# Design review: a nanobody against a Thermotogota ribosome-associated heat shock protein

The starting design is a 122-residue nanobody (VHH) that sits against strands and neighbouring loops of its target, a Thermotogota ribosome-associated heat shock protein implicated in recycling the 50S subunit. All structures and binding outcomes here come from computation, not experiment.

Target sequence, possibly a single domain of the protein: MRLDKFLKTNRIIKRRTVAQEVAKAGLVKKDGRILKPSYEVKPGDILEVSYGRRTLKILVTDDMKYQILEERFRGDEDEESN

Starting nanobody: QVQLQESGGGLVQAGGSLRLSCAASGRTFSSYNMGWFRQAPGKEREFVAAVNKSGSRTYNADSVKGRFTISRDNAKNTVSLQMNSLKPEDTAVYYCAALVDGGGYGDQNAYWGQGTQVTVSS

Predicted starting complex, target first:
């Protein structure tokens, strides 16, 4: 599954064209490497997605869904977990 | 809802081994992917390892790949973390987590245990 489709399908980014632009802007990384919108997402990938005020670190699971490993918001120090 | 209790932490020499265990109680342990996270003083909580619902797939952070092994026993409602070749930088509080499926965007990402201290001395 293409990265831009993965982000849209999982509602991480609501619009596929926005997911493309976010990836083109270098805001989606794996192991510090910037990923293209066409990157083929695989189970076990750990991706960092920065969009808006939110930065997510996610684990891609076998069903092409994800688990949030870390979440951070820019501008406010209040973090919610569990 | 699930309640989690970690055990097996302690003090160990560098190069040594330690096995963490997490007992789950409450509903439907087998419906969660399970994970281990750690938090060192002054640092953010970081991902260590995860195992899928059936136990057939495991995932490791690069920093522990080849040294740590996560496993689960759905019959006993436990998840374990075998830690080998320990380094001082592995020193942290280790948390067991039941991971909420990522299809939702709610505030709850995981159910957390209370944590167990692991200290690796040089």
């Amino acid at each position: 599954m293409r990265l831009d489709k993965f982000l849209k399908t999982n509602r991480i980014i609501k619009r596929r064209t926005v997911a493309q632009e976010v990836a083109k802007a270098g805001l989606v990384k794996k192991d510090g490497r910037i990923l293209k919108p066409s990157y083929e997402v695989k189970p076990g990938d750990i991706l960092e997605v920065s969009y808006g005020r939110r930065t997510l670190k996610i684990l891609v699971t076998d069903d092409m869904k994800y688990q949030i490993l870390e979440e951070r918001f820019r501008g406010d120090e209040d973090e919610e977990s569990n | 809802q699930v309640q989690l209790q970690e055990s097996g932490g302690g003090l160990v020499q560098a190069g040594g081994s330690l096995r963490l265990s997490c007992a789950a109680s409450g509903r439907t342990f087998s419906s969660y992917n399970m994970g281990w996270f750690r938090q060192a003083p002054g640092k953010e909580r970081e991902f260590v390892a995860a195992v899928n619902k059936s136990g057939s797939r495991t995932y490791n952070a690069d920093s522990v790949k080849g040294r740590f092994t996560i496993s689960r026993d759905n019959a006993k409602n436990t998840v374990s973390l075998q830690m080998n070749s320990l380094k001082p930088e592995d020193t942290a509080v280790y948390y067991c987590a039941a991971l909420v499926d990522g299809g939702g965007y709610g505030d709850q990402n995981a159910y957390w245990g209370q944590g167990t201290q692991v200290t690796v001395s040089s």

Numbering is sequential along each chain, with no antibody scheme applied. In the binder's framework, Phe37 and Phe47 rest on target Leu69, and Phe47 also meets target Ile46. Binder Glu44 forms a salt bridge with target Arg72 but lies near the like-charged Glu70, while binder Asp62 is close to target Asp31.

In CDR2, Arg57 lies against target Asp62, and Tyr59 covers target Gly44 and Leu59. Asn33 of CDR1 and Leu99 of CDR3 both touch target Gln67. Further along CDR3, Gly102 makes a backbone-to-backbone hydrogen bond with target Tyr66, and Asn109 leans on target Ile68.

Every substitution is in the binder, and each mutant is made from and compared with the parent sequence, meaning the best design so far.

## CDR2 and the surface around target Gly44

With p.Asn52Met, predicted affinity stays about level. Binder Asn52 only grazes target Asp62, whereas the longer, nonpolar methionine rests on target Thr61. Binder Val100 also gains a backbone hydrogen bond to target Gln67. These contacts bring no clear advantage, and the parent sequence is unchanged.

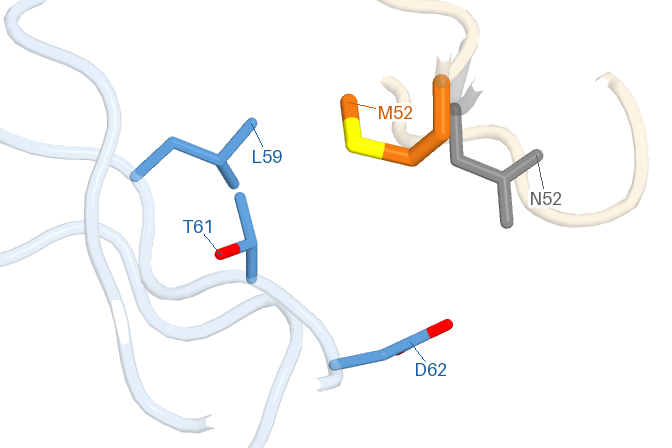
The p.Asn52Met site, with the old side chain in gray, the new one in orange, and target Leu59, Thr61 and Asp62 in blue. Only one of the repeated predictions is pictured each time, with dashes for its possible hydrogen bonds; the text follows the consensus of the predictions, so the two can differ.

The mutant p.Tyr59Asp + p.Gly102Lys + p.Tyr105Val is predicted to bind about as well as the parent sequence. It adopts a different pose, in which binder Asp59 trades the tyrosine's contacts for packing on target Ile46 and a salt bridge with target Lys57, though it sits near the acidic target Asp31. Binder position 102 loses its hydrogen bond to target Tyr66, and position 105 its faint contact with target Arg11 and Arg54. Gains and losses may cancel, and the set is not kept.

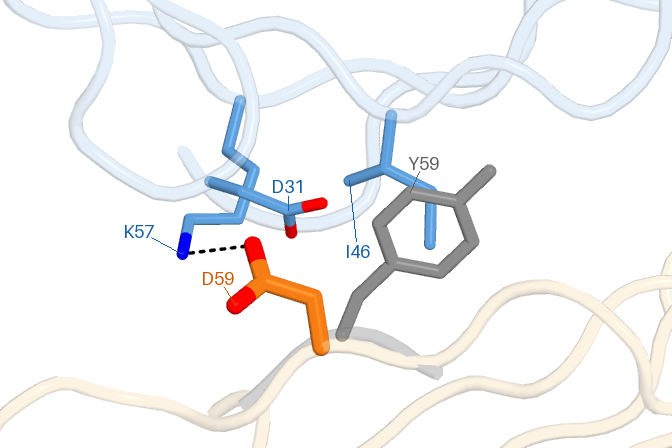
The p.Tyr59Asp site with target Asp31, Ile46 and Lys57, the old binder laid onto the new pose.

The substitution p.Tyr59Phe is predicted to impair binding. Only a hydroxyl is removed from the ring that covers target Gly44 and Leu59, yet the mutant cannot be placed reliably. A polar group may matter here, but the tyrosine's packing contacts do not explain the loss.

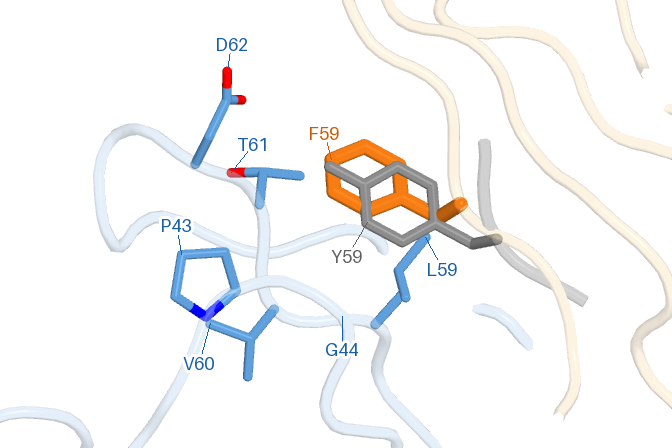
The p.Tyr59Phe site beside target Pro43, Gly44 and Leu59 through Asp62.

Predicted affinity falls with p.Tyr59Glu. A flexible, charged side chain replaces the ring on target Gly44 and Leu59, and no dependable pose emerges. Plausibly, nothing in this background makes up for the lost packing. The starting design remains the parent sequence.

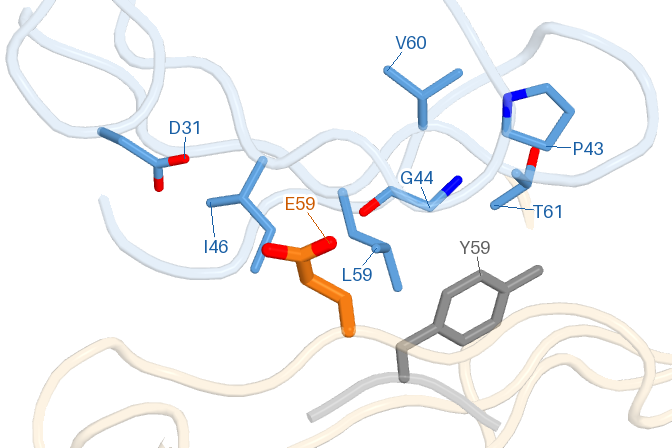
The p.Tyr59Glu site among target residues including Asp31, Gly44, Ile46 and Leu59.

## CDR3 around binder Tyr105

The combination p.Leu99Ala + p.Tyr105His + p.Ala110Ser is predicted to impair binding, and its placement on the target is uncertain. In the parent sequence, Leu99 presses on target Gln67, Tyr105 only brushes the target, and Ala110 has no stable contact. Shortening the leucine is a reasonable suspect, but the three effects cannot be separated.

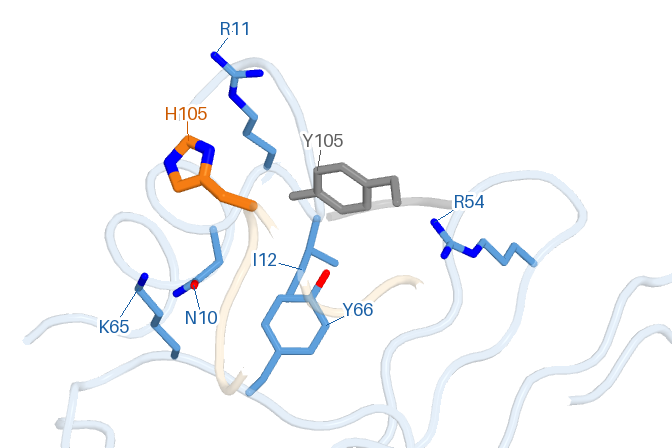
The p.Tyr105His site, with the mutant laid onto the earlier pose near target residues including Arg11, Arg54 and Tyr66.

For p.Tyr105Ser, predicted affinity is essentially unchanged. The small serine gives up the ring's glancing contact with target Arg11 and Arg54, which suggests that this contact contributes little.

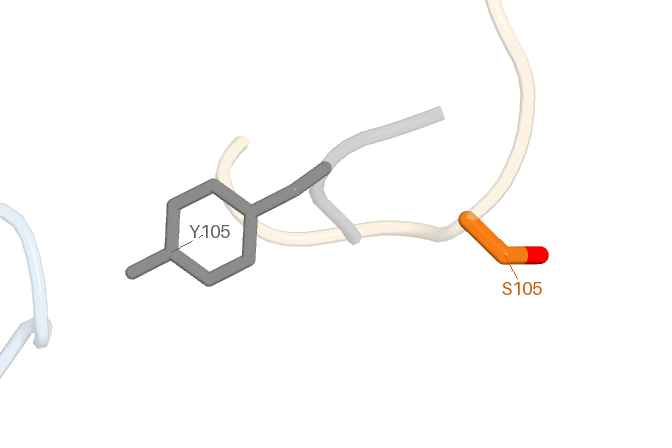
The p.Tyr105Ser site, with the old binder laid onto the new pose and no target residue close enough to draw.

The substitution p.Tyr105Arg also leaves predicted binding about the same. The arginine finds no lasting partner, and binder Glu44 loses its salt bridge with target Arg72 at no evident cost. Position 105 appears tolerant, and the parent sequence keeps its tyrosine.

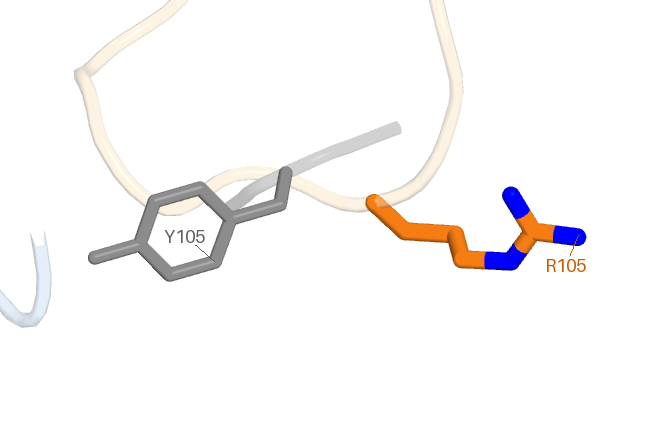
The p.Tyr105Arg site, with the old binder overlaid on the new pose and no target residue within drawing range.

## CDR2 between target Ile46 and Thr61

With p.Asn52Met + p.Arg57Asn + p.Tyr59Glu, predicted affinity rises sharply. The pose shifts, and binder Met52 now covers target Gly44, Leu59 and Thr61, including the surface that Tyr59 occupies in the starting design. Binder Glu59 moves against target Ile46, despite the like charge of target Asp31 nearby. Binder Asn57 gives up the arginine's contact with target Asp62 and only skims target Pro43 and Gly44.

Elsewhere, binder Asn33 gains packing on target Leu59 and a hydrogen bond to target Gln67. Binder Glu46 approaches the like-charged target Glu70, and the salt bridge to target Arg72 disappears.

Alone, Met52 is neutral and Glu59 unfavorable, so the substitutions appear to cooperate. One reading is that methionine takes over the nonpolar patch once tyrosine vacates it, although the contribution of Asn57 is not isolated. This mutant becomes the parent sequence.

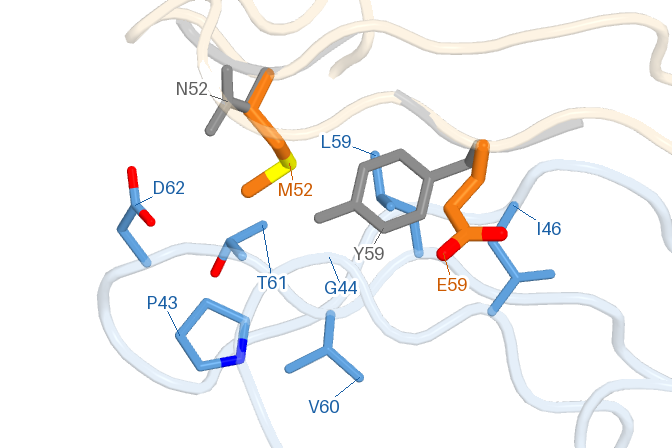
The p.Tyr59Glu and p.Asn52Met sites with target residues including Gly44, Ile46, Leu59 and Thr61, the old binder laid onto the new pose.

## The loops facing target Gln67 and Ile68

The substitution p.Ala110Asn is predicted to impair binding severely. The alanine has no regular partner on the target. The asparagine makes marginal contact with target Ile68, while its binder neighbour Asn109 loses its packing on that residue. The larger side chain may disturb the local shape of CDR3, and it is not carried forward.

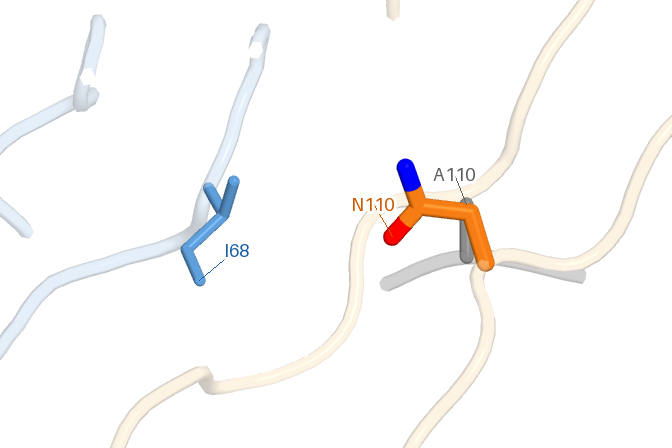
The p.Ala110Asn site next to target Ile68.

For p.Asn33Val + p.Asp101Phe + p.Gly102Gln, predicted affinity falls steeply, and the modelled complex is unreliable. In the parent sequence, Asn33 and Asp101 both hydrogen-bond to target Gln67, and Gly102 pairs with the backbone of target Tyr66. Valine and phenylalanine side chains cannot make such bonds, which may outweigh any relief of repulsion between binder Asp101 and target Asp63. No single substitution can be blamed.

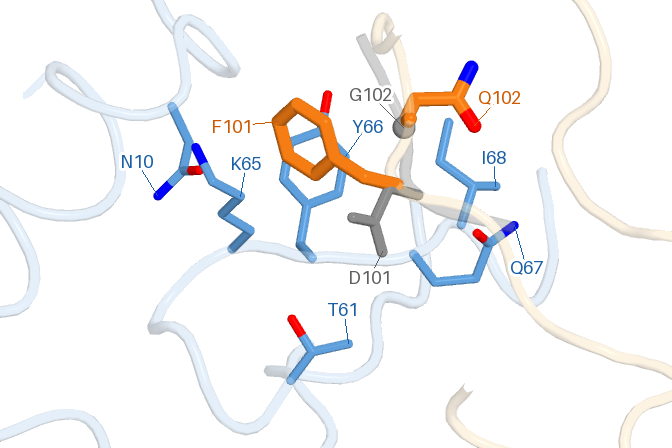
The p.Asp101Phe and p.Gly102Gln sites with target Asn10, Thr61 and Lys65 through Ile68.

## Binder position 52 and target Gly44

The reversion p.Met52Asn is predicted to impair binding greatly. Asparagine still touches target Gly44 and hydrogen-bonds to its backbone, but no longer covers target Leu59 and Thr61. In the shifted pose, binder Ala50 meets target Leu69, binder Lys53 forms a salt bridge with target Asp62, and binder Asn57 also bonds to the target Gly44 backbone. Meanwhile, binder Asn33 and Phe37 lose their packing on target Gln67 and Leu69, respectively. The added polar contacts seem a poor replacement for nonpolar coverage in this background, so Met52 stays.

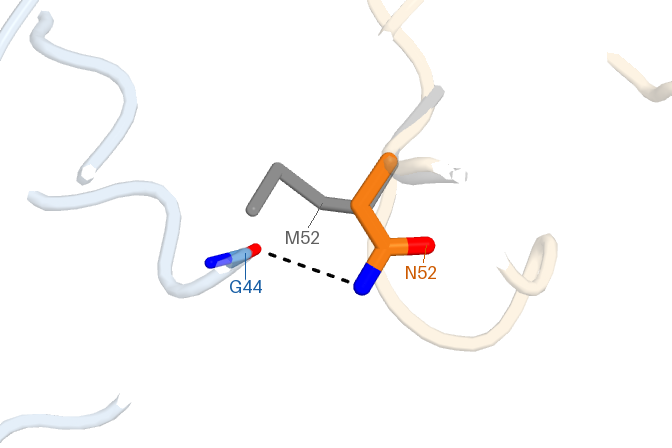
The p.Met52Asn site beside target Gly44, the old binder laid onto the new pose.

## CDR3 along target Tyr66 to Leu69

With p.Asn57Asp + p.Leu99Arg + p.Gly103Ala, predicted affinity falls far below that of the parent sequence, and no trustworthy pose results. Before substitution, binder Leu99 lies on target Gln67 and Leu69 and makes a backbone hydrogen bond to Gln67. Binder Gly103 makes one to target Tyr66, while Asn57 hardly engages. Arginine may fit the leucine's site poorly, but the added acid or the loss of glycine's flexibility could also contribute.

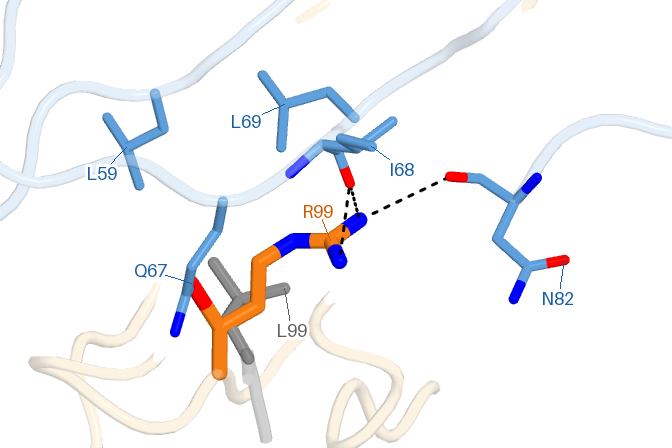
The p.Leu99Arg site with target Leu59, Gln67, Ile68, Leu69 and Asn82.

On its own, p.Leu99Asp is predicted to impair binding heavily. The mutant has no convincing placement, so the explanation is an inference: a short, charged side chain is costly to strip of water and cannot reproduce leucine's packing on target Gln67 and Leu69. A need for nonpolar bulk here also fits the mutants containing Ala99 and Arg99.

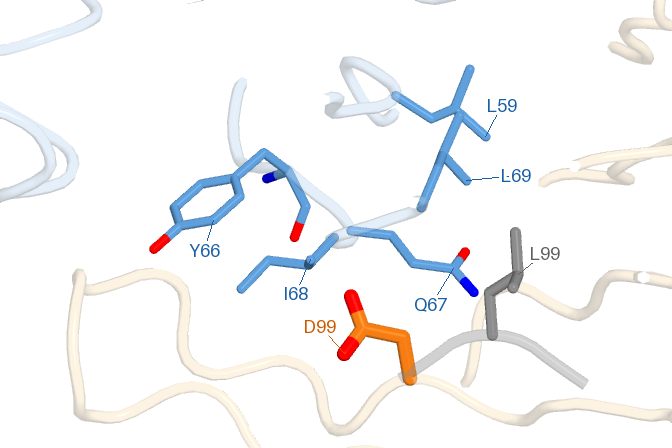
The p.Leu99Asp site with target Leu59 and Tyr66 through Leu69.

The substitution p.Gly102Ala is predicted to improve binding. Alanine keeps the backbone hydrogen bond with target Tyr66 and adds packing on target Tyr66 and Ile68, so its methyl group probably fills a small nonpolar space. Binder Gly103 loses its bond to target Tyr66, binder Asn33 loses packing on target Gln67, and binder Glu59 moves from target Ile46 to Asp31. Ala102 joins the parent sequence.

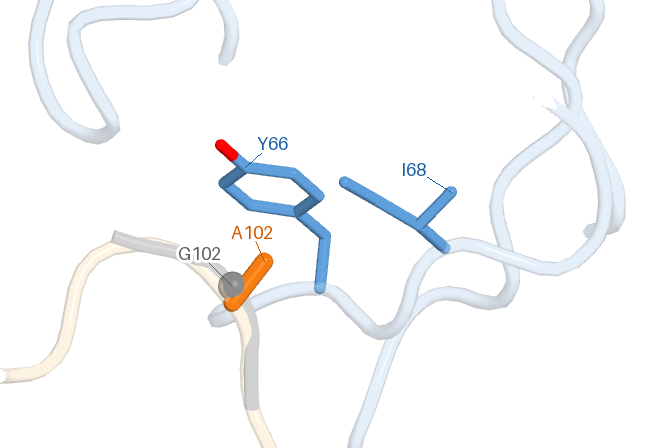
The p.Gly102Ala site against target Tyr66 and Ile68.

## The loops around target Leu59

For the reversion p.Glu59Tyr, predicted affinity falls sharply. In the current parent sequence, Glu59 forms a salt bridge with target Lys30, which may offset its closeness to target Asp31. Tyrosine instead returns to target Gly44 and Leu59 and hydrogen-bonds to the backbone of target Asp62.

The pose shifts, and although binder Asn57 and Val100 gain hydrogen bonds, binder Asn33 and Phe47 lose their packing on target Leu59 and Lys57, respectively. Binder Tyr59 and Met52 may compete for one patch, which would also explain why Met52 adds nothing to the starting design. Glu59 is retained.

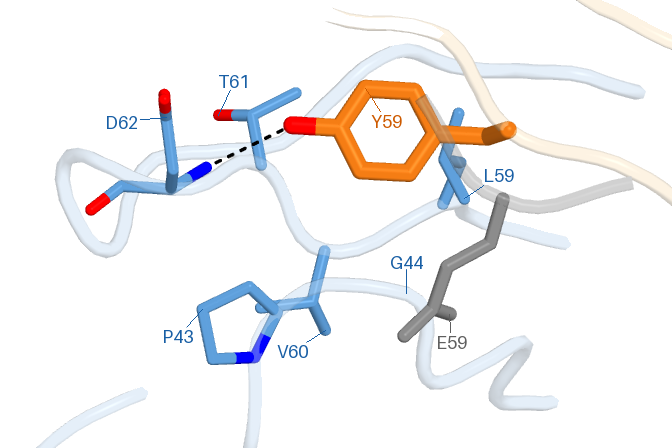
The p.Glu59Tyr site with target Pro43, Gly44 and Leu59 through Asp62, the old binder laid onto the new pose.

The mutant p.Asn33Gly + p.Met52Leu + p.Asp101Leu is predicted to impair binding severely, leaving its pose unresolved. It replaces two residues that hydrogen-bond to target Gln67. It also puts a branched leucine where the flexible methionine spans target Pro43, Gly44, Leu59 and Thr61. Any of these substitutions could be responsible, and none is kept.

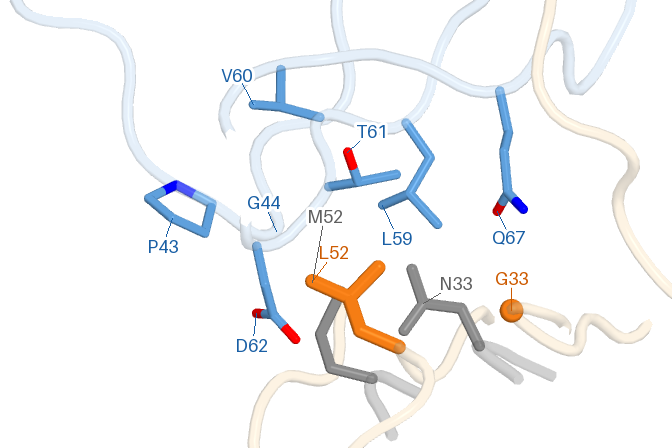
The p.Met52Leu and p.Asn33Gly sites with target residues including Pro43, Gly44, Leu59, Thr61 and Gln67.

## The whole interface

The best design overall is p.Asn52Met + p.Arg57Asn + p.Tyr59Glu + p.Gly102Ala. Its interface is modelled with confidence, and its predicted affinity is far above that of the starting design.

Final sequence: QVQLQESGGGLVQAGGSLRLSCAASGRTFSSYNMGWFRQAPGKEREFVAAVMKSGSNTENADSVKGRFTISRDNAKNTVSLQMNSLKPEDTAVYYCAALVDAGGYGDQNAYWGQGTQVTVSS

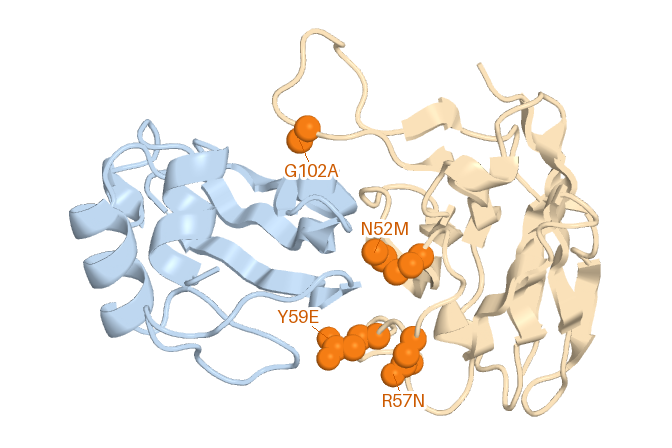
The whole final complex, with the target in pale blue, the binder in pale orange and the side chains that differ from the start as orange spheres.

The predictions favor nonpolar coverage of the target's strands. Binder Met52 lies over target Gly44, Leu59 and Thr61, while binder Leu99 and the framework aromatics Phe37 and Phe47 gather around target Leu69. With Asn57 present, the binder's Met52 and Glu59 are favored as a pair, since reverting either is very costly and neither helps the starting design alone.

Along target Tyr66 to Ile68, the predictions favor close backbone contact and a small side chain at binder position 102, where alanine outperforms glycine. They also support keeping binder Ala110 small and Asn109 against target Ile68. Binder Asn33 and Asp101 look worth preserving as polar partners for target Gln67, though neither is tested alone. Binder position 105 appears permissive, at least in the starting background.

The changes to avoid are charge at binder position 99, asparagine at 110, and a return to Asn52 or Tyr59 within the remodelled CDR2. Extra hydrogen bonds or salt bridges are no assurance of higher predicted affinity when packing is lost elsewhere.